The target is an HTH HARE-type domain-containing protein from Erythrobacteraceae.

Target sequence: MGTTNVKAGLEDRIAVFKGELEEVEAEIKRIEDGIEVLHKLKSRRIKLRSLIEGAEDIIYESDPEWRNKIKPRKKRKWHSPFKSGELGRRALEVLREKGRWMRPRDIAIIMLANKGYHSDDRVSIDKVTNSVGNYFIKHRNDLVESRGDYAKEWRIIPDSVESIKN

Starting minibinder sequence: SSFSKKLKRYANIAEEVDDDDDDDKEDSKSFFNSAVDIFAKAFKKGASRRYLRKILLAILRALIAFVDDPDKVAELKKEFEELEAQ

A model of the two together, with the target as the first chain:
């Protein structure tokens, strides 16, 4: 009677303590996940501040009477008209068809025109230009080569026609 | 050396910036492409050395924030100080 009551009492305490421990462990994990996110956000804050200051410095130097009345706005949601992997293929097709050195922006305009986009859709052109440029950098000296100092032009590497011979 | 040579060097570094965060990668590319284009147009128009230098300093400031190699960052900080002192 006494030993059974003591054991049952301790078993009940163990069950309660295990339940409390599970709740504490879940809270610790949630906070630990949040600390990692905080680290990432602090890094992003530094980067964004740097870009904002740089952009403002350029504007003020060209227009000293500019008043910074720019209100924050949400980044526009943009939906690519290109399927997975299609953008790179279409960019290479344009280079192949034109057979000359081209800037990524000129390629992007052609690619978007082929999708029915107007030449005044600056947002879409800017987005595709950046993606085409990134694709060419990734394949630099493999599929494509560049020339120029700061406004780079790109073309198909002539020896990359090995696939055509095969 | 000339501001055009400096721009070429910084633009090449900017092209090699790698960031795990897709938003950081997109934001940096947007800024660098814009700044390079602004420099190119201003240089063609014969813009003042002061204005061209400010564009280069803005590019360097962004590179210092986005490059993760500490040796490269130290190099860029030295470049920024030297260019700013001119």
């Amino acid at each position: 009677m006494g030993t059974t009551n003591v054991k049952a009492g301790l078993e009940d305490r163990i069950a309660v303590f295990k339940g409390e421990l599970e709740e504490v462990e879940a809270e610790i994990k949630r906070i630990e996940d949040g600390i990692e996110v905080l680290h990432k956000l602090k890094s992003r804050r530094i980067k964004l501040r740097s870009l904002i200051e740089g952009a403002e410095d350029i504007i003020y130097e060209s227009d000293p009477e500019w008043r910074n009345k720019i209100k924050p706005r949400k980044k526009r949601k943009w939906h690519s008209p290109f399927k997975s992997g299609e953008l790179g293929r279409r960019a290479l097709e344009v280079l192949r068809e034109k057979g000359r050195w081209m800037r990524p922006r000129d390629i992007a305009i052609i690619m978007l025109a082929n999708k029915g986009y107007h030449s005044d859709d600056r947002v879409s052109i800017d987005k595709v230009t950046n993606s085409v440029g990134n694709y060419f950098i990734k394949h630099r000296n493999d599929l494509v080569e560049s020339r120029g100092d700061y406004a780079k032009e790109w073309r198909i590497i002539p020896d990359s026609v090995e696939s055509i011979k095969n | 050396s000339s501001f055009s040579k400096k721009l070429k060097r910084y633009a090449n570094i900017a092209e090699e910036v790698d960031d795990d965060d897709d938003d950081d990668k997109e934001d940096s590319k947007s800024f660098f492409n814009s700044a390079v284009d602004i420099f190119a147009k201003a240089f063609k128009k014969g813009a003042s050395r002061r204005y061209l230098r400010k564009i280069l300093l803005a590019i360097l400031r962004a590179l210092i924030a986005f490059v993760d190699d500490p040796d490269k960052v130290a190099e860029l900080k030295k470049e920024f100080e030297e260019l700013e002192a001119q």

Every structure and outcome here is computed, and none has been confirmed by experiment.

## Design 1

Do Val36→Gly and Ala65→Val leave the starting binder's predicted binding unchanged? Yes, essentially. In helix 2, Gly36 gives up valine's contact with target Tyr150. In helix 3, the larger Val65 reaches beyond target Lys47 to Ile46 and Ser50, but backbone hydrogen bonds to Ser50 disappear. Gains and losses may cancel, and the starting design remains the current lead.

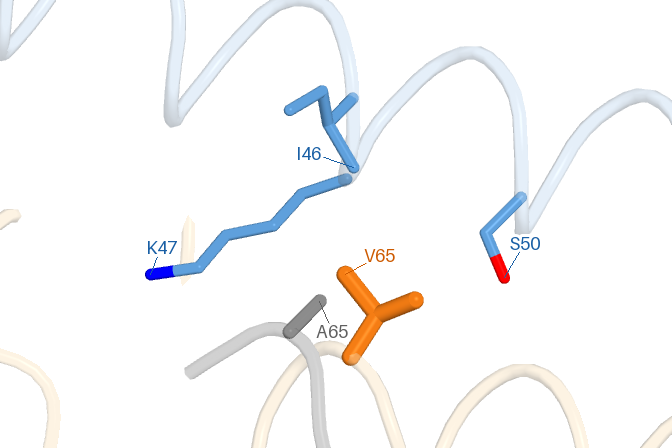
Ala65→Val beside target Ile46, Lys47 and Ser50, with the old side chain gray, the new one orange and target residues blue. Throughout, dashed lines are the polar contacts of just the one model drawn; the text follows the consensus of the predictions, so the two can differ.

## Design 2

Do Leu7→Ala and Ala65→Val weaken the interaction? No, it is predicted to be essentially unaffected. Ala7, in helix 1, still meets target Tyr150, suggesting that a small nonpolar group suffices. Val65 again broadens its contact, while binder Ala62 loses its backbone hydrogen bond to target Ser50.

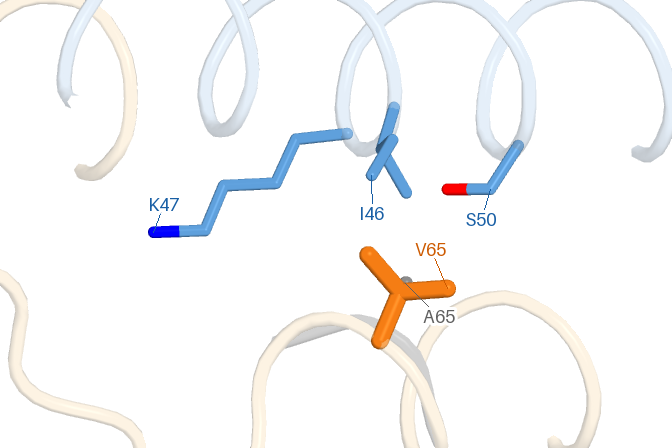
Ala65→Val with target Ile46, Lys47 and Ser50.

## Design 3

Are Asp24→Ala and Val36→Leu, both in helix 2, expected to improve, impair or maintain binding? They likely maintain it. Ala24 rests against target Arg44 but cannot keep aspartate's salt bridges to Arg44 and Lys47. Binder Asp21 now pairs with Arg44, perhaps compensating. Leu36, though larger than valine, only grazes target Tyr150.

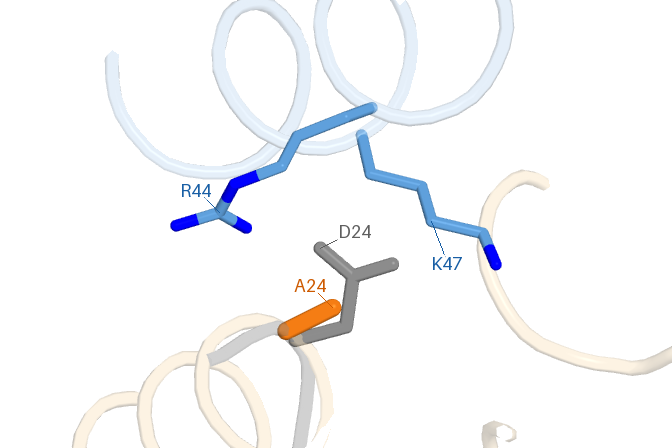
Asp24→Ala with target Arg44 and Lys47.

## Design 4

With Glu15→Ala and Tyr51→Leu, does the binder hold on as well as before? Yes, about as well in the prediction. In helix 1, Ala15 keeps contact with target Ile137 but forfeits salt bridges to Arg140 and Lys152. In helix 3, Leu51 retains target Glu61 but loses Ile58 and Ser62. Other salt bridges vanish and new hydrogen bonds appear, leaving no clear explanation for the tie.

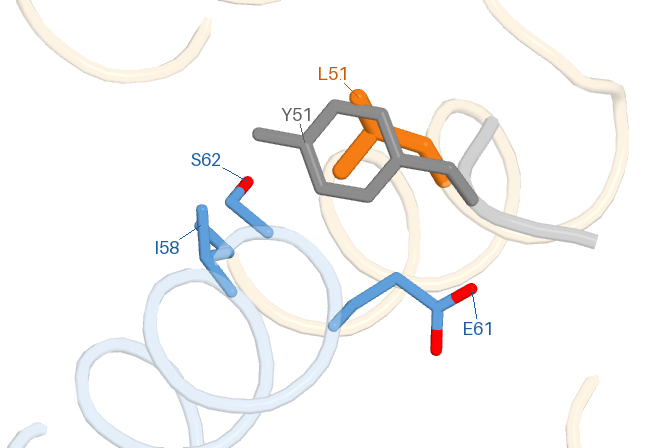
Tyr51→Leu with target Ile58, Glu61 and Ser62.

## Design 5

Do Asp24→Glu and Arg50→Thr leave binding unchanged? No, predicted binding goes down. Glu24 preserves the salt bridges to target Arg44 and Lys47. Short, neutral Thr50, in helix 3, cannot replace arginine's salt bridge to target Glu61. That loss is a plausible cause, although neither mutation is tested alone.

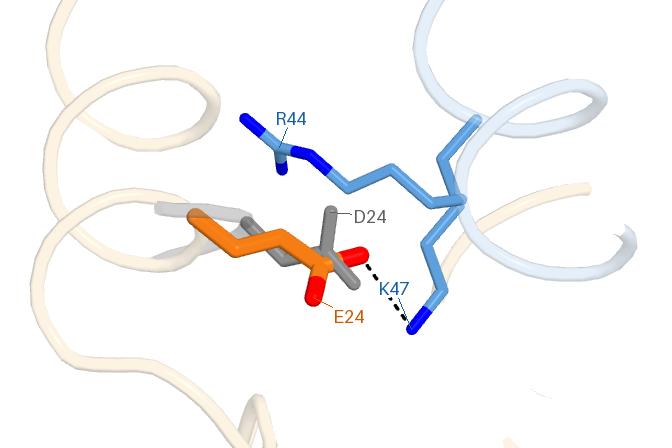
Asp24→Glu with target Arg44 and Lys47.

## Design 6

Do Asn33→Arg and Ala40→Met, in helix 2, weaken the interaction? No, the modelled strength is about the same. Arg33 loses asparagine's hydrogen bond to target Asn130, while Met40 lies against target Tyr150 as alanine did. New hydrogen bonds to target Arg44 may offset salt bridges lost nearby.

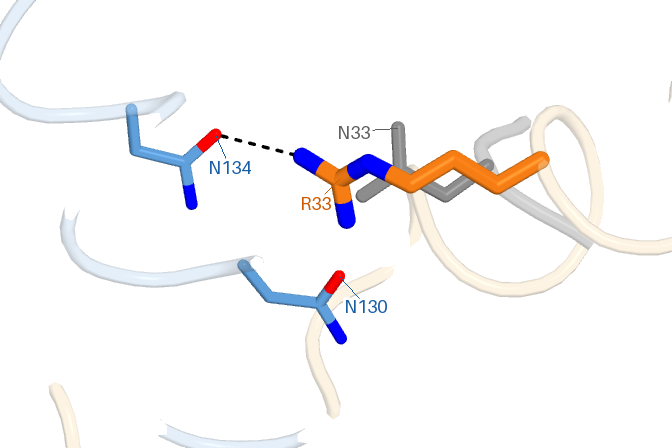
Asn33→Arg with target Asn130 and Asn134.

## Design 7

What should Lys29→Asn and Val36→Gly do to binding? They are predicted to maintain it. Lys29, in helix 2, only brushed target Asn134, and the shorter asparagine makes similarly faint contact with Asn130 and Asn134. Gly36 has little contact with target Tyr150, again suggesting that valine is dispensable in this setting.

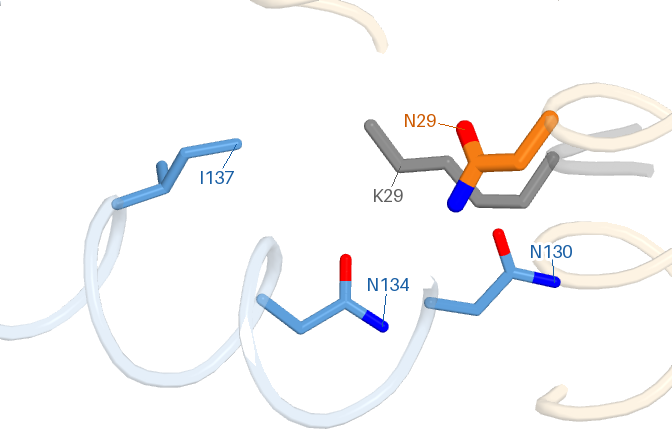
Lys29→Asn with target Asn130, Asn134 and Ile137.

## Design 8

Does the variant with Glu26→Asp and Lys29→Arg grip the target as well as before? Yes, and it is predicted to grip better. Asp26, in helix 2, keeps the salt bridges to target Lys75 and Lys127. Arg29 lies against target Asn130 and hydrogen-bonds to Asn134, where lysine made only faint contact. Its broad guanidinium group plausibly suits these amides, though the credit belongs to the pair. This design becomes the current lead.

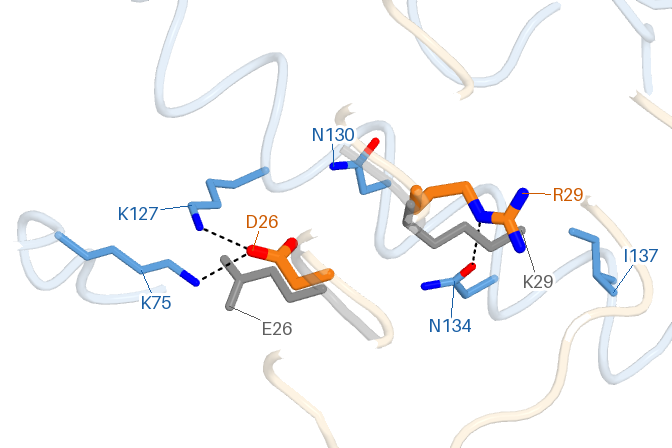
Glu26→Asp and Lys29→Arg with target Lys75, Lys127, Asn130 and Asn134.

## Design 9

Is binding unchanged by Asp19→Ser and Asp26→Ser? No, the prediction shows it falling. Ser19, in the loop after helix 1, loses the salt bridge to target Lys47. Ser26 offers a hydrogen bond to target Lys127 in place of salt bridges to Lys75 and Lys127. Neutral hydroxyls probably suit this positive surface less well than carboxylates.

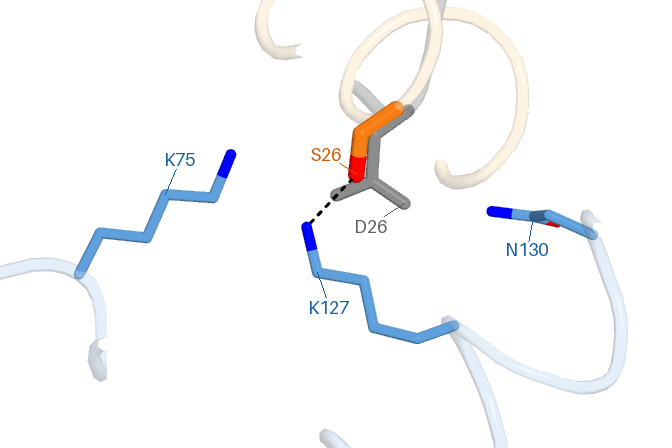
Asp26→Ser with target Lys75, Lys127 and Asn130.

## Design 10

Do Leu7→Ala and Ala65→Val weaken the interaction when made in the current lead? No, it is again computed to be essentially unaffected. Ala7 still meets target Tyr150, and Val65 spreads over target Ile46, Lys47 and Ser50. Extra nonpolar contacts elsewhere may balance a lost salt bridge between binder Arg61 and target Glu53.

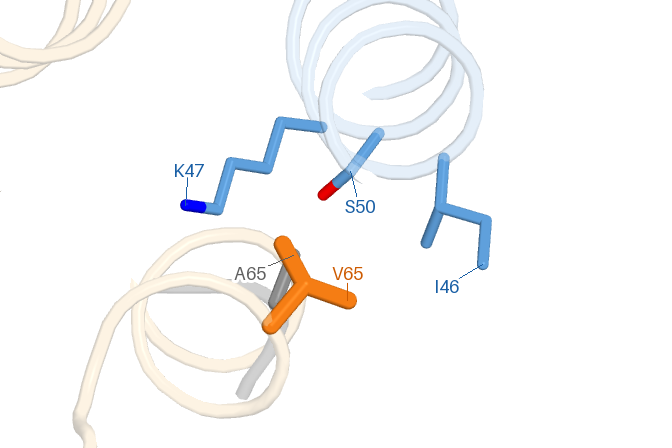
Ala65→Val with target Ile46, Lys47 and Ser50.

## Design 11

Should Asp24→Glu and Phe66→Gly improve, impair or maintain binding? They are predicted to improve it. Glu24 leans on target Arg44 without aspartate's salt bridges, and Gly66, in helix 3, abandons phenylalanine's contacts with target Lys47 and Leu51. These local losses do not explain the gain.

Elsewhere, binder Asp19 switches from target Lys47 to a hydrogen bond with Asn134, binder Asp26 gains a backbone hydrogen bond to target Asn130, and binder Ser30 meets target Asp126. The pair may let the binder settle differently. This design becomes the current lead.

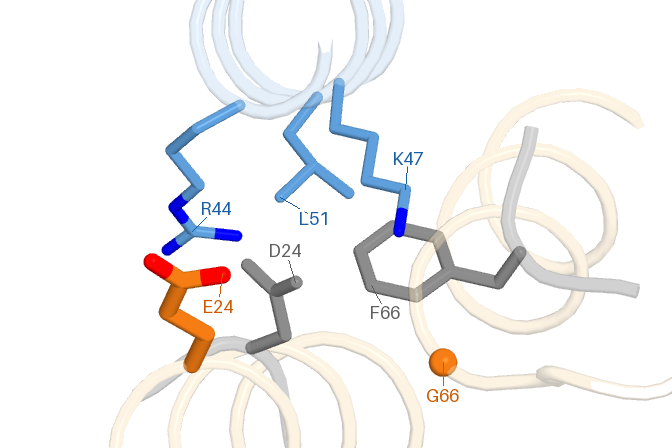
Asp24→Glu and Phe66→Gly with target Arg44, Lys47 and Leu51.

## Design 12

With Val36→Ile and Lys54→His, does the binder hold on as well? No, far less well in the prediction. Ile36 keeps target Tyr150 but loses Ala151. His54, in helix 3, adds a hydrogen bond to target Glu61, but largely gives up lysine's positive charge. Binder Asp19, Asp26 and Ser30 lose contacts with target Asn134, Asn130 and Asp126, respectively, suggesting a disturbance beyond the mutated sites.

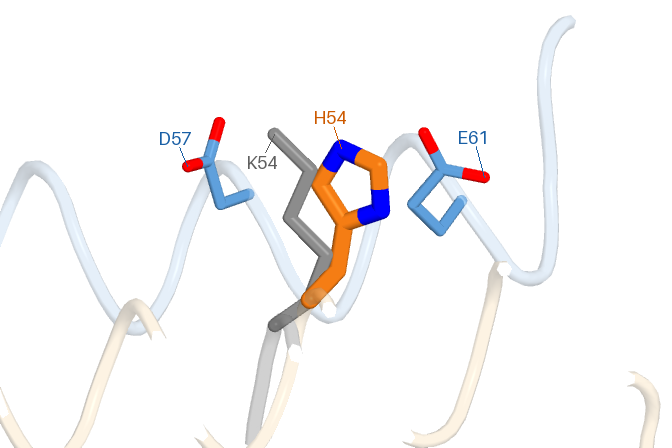
Lys54→His with target Asp57 and Glu61.

## Design 13

Do Tyr51→Gly and Lys54→Tyr leave binding unchanged? No, it is expected to drop. Gly51 lacks the ring that covered target Ile58, Glu61 and Ser62, and Tyr54 hardly reaches Glu61, which lysine lay against. Binder Arg50 also stops resting on Glu61, so this part of helix 3 probably fits more loosely.

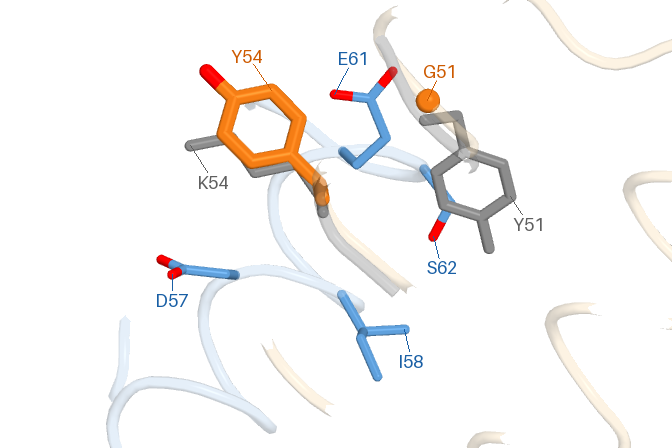
Tyr51→Gly and Lys54→Tyr with target Asp57, Ile58, Glu61 and Ser62.

## Design 14

Do Ser28→Gln and Asn33→Ala, in helix 2, weaken the interaction? Yes, predicted binding falls sharply, and no reliable bound arrangement emerges. Ser28 sat close to target Arg44 and Leu51, where glutamine might crowd the interface. Alanine cannot supply Asn33's hydrogen bond to target Asn130, but design 6 tolerated losing that bond, so its absence may not be the whole explanation.

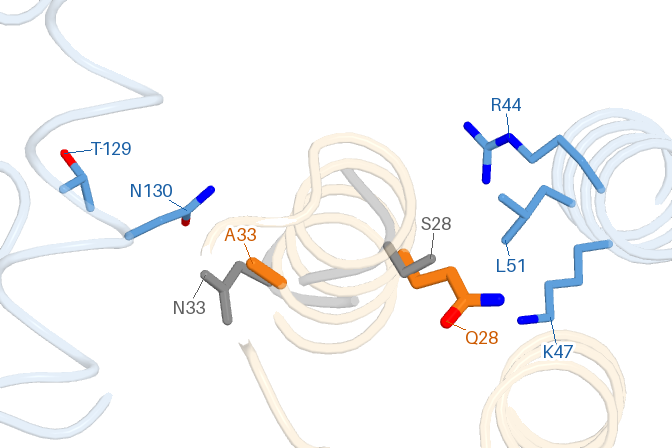
Ser28→Gln and Asn33→Ala with target Arg44, Leu51 and Asn130.

## Design 15

Are Asp37→Asn and Arg61→Tyr likely to improve, impair or maintain binding? They are predicted to impair it severely, leaving the binder's placement uncertain. Asp37, in helix 2, paired with target Arg103. Arg61, in helix 3, paired with target Glu53 and hydrogen-bonded to Ser50. Neither neutral replacement can form a salt bridge, which may explain the drop.

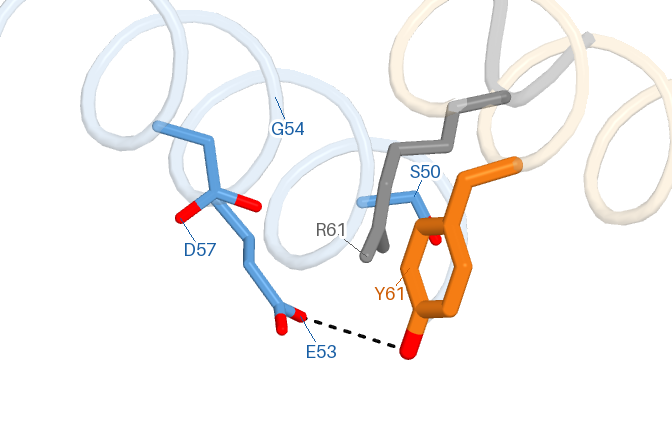
Arg61→Tyr with target Ser50, Glu53, Gly54 and Asp57.

## Design 16

Does the variant with Leu7→Pro and Phe31→Gly hold the target as well as before? No, its predicted hold is far weaker, with no dependable placement. Leu7 rested on target Tyr150, and since alanine was tolerated there, proline's tendency to break helices is a likelier problem than its size. Gly31 removes the ring that covered target Leu51 and Ala55 and may also destabilize helix 2.

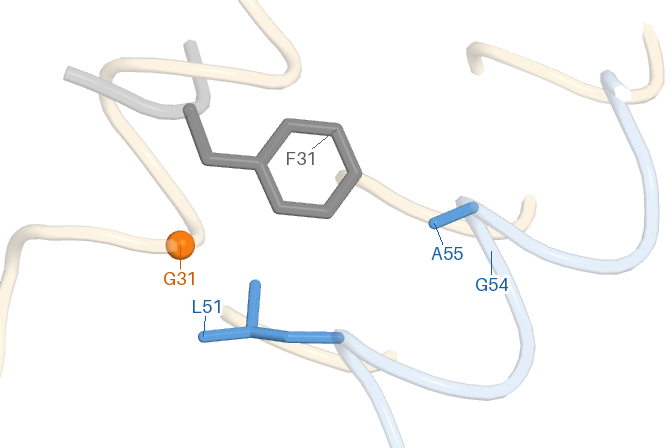
Phe31→Gly with target Leu51, Gly54 and Ala55, the variant overlaid on the earlier design's pose.

## Design 17

Is binding unchanged by Glu24→Asp and Ser30→Arg? No, predicted binding plunges, and the complex cannot be modelled with confidence. Glu24 rested on target Arg44, while Ser30, in helix 2, sat against target Asp126 and hydrogen-bonded to Asn130. Earlier leads accommodated Asp24, so suspicion falls on arginine, which may be too bulky here or repelled by target Lys127.

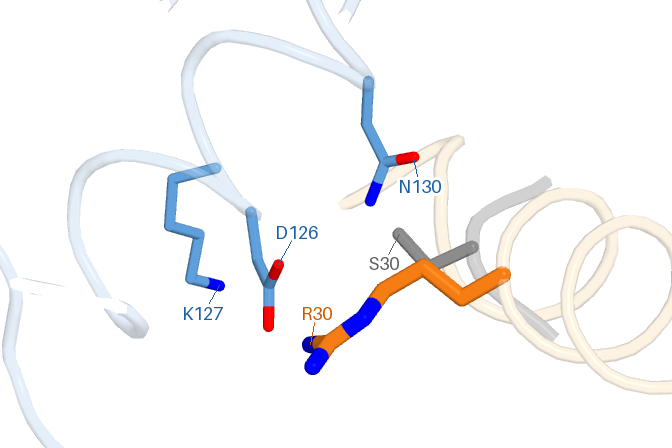
Ser30→Arg with target Asp126, Lys127 and Asn130.

## What the target wants

Design 11 is the best overall. It carries Asp24→Glu, Glu26→Asp, Lys29→Arg and Phe66→Gly, and is predicted to bind far better than the start.

Final sequence: SSFSKKLKRYANIAEEVDDDDDDEKDDSRSFFNSAVDIFAKAFKKGASRRYLRKILLAILRALIAGVDDPDKVAELKKEFEELEAQ

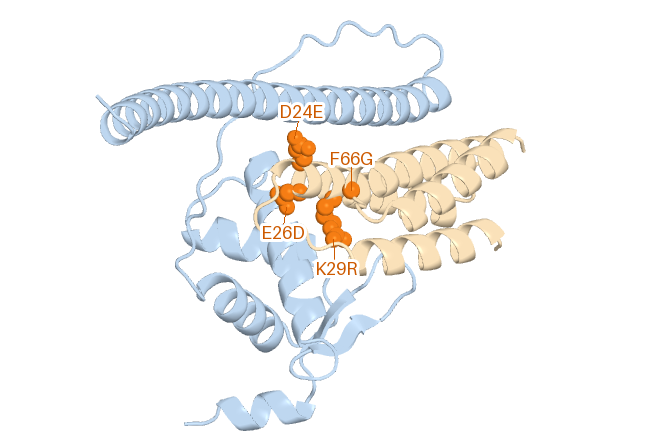
The final complex, with the target pale blue, the binder pale orange and side chains that differ from the start as orange spheres.

The predictions favor an acidic stretch on the binder, including Asp23, Asp26 and Asp27, facing target Arg44, Lys75 and Lys127. They also favor a polar network around target Asn130 and Asn134, supplied by binder Asp19, Asp26, Arg29, a small Ser30 and Asn33.

The modelled nonpolar contacts center on binder Phe31 against target Leu51 and Ala55, and binder Tyr51, Ile55 and Ala58 against target Ile58. Beside them, the predictions favor positive side chains at binder positions 50, 54 and 61, facing target Glu61 and Glu53, and an acid at binder position 37 for target Arg103. Binder positions 7, 40 and 65 tolerate nonpolar swaps without predicted gain, and position 66 needs no aromatic ring.

Because mutations came in pairs, individual blame is uncertain. Still, the predictions argue against neutralizing those charge partners, enlarging binder Ser28 or Ser30, stripping the rings from binder Phe31 or Tyr51, and placing proline in helix 1.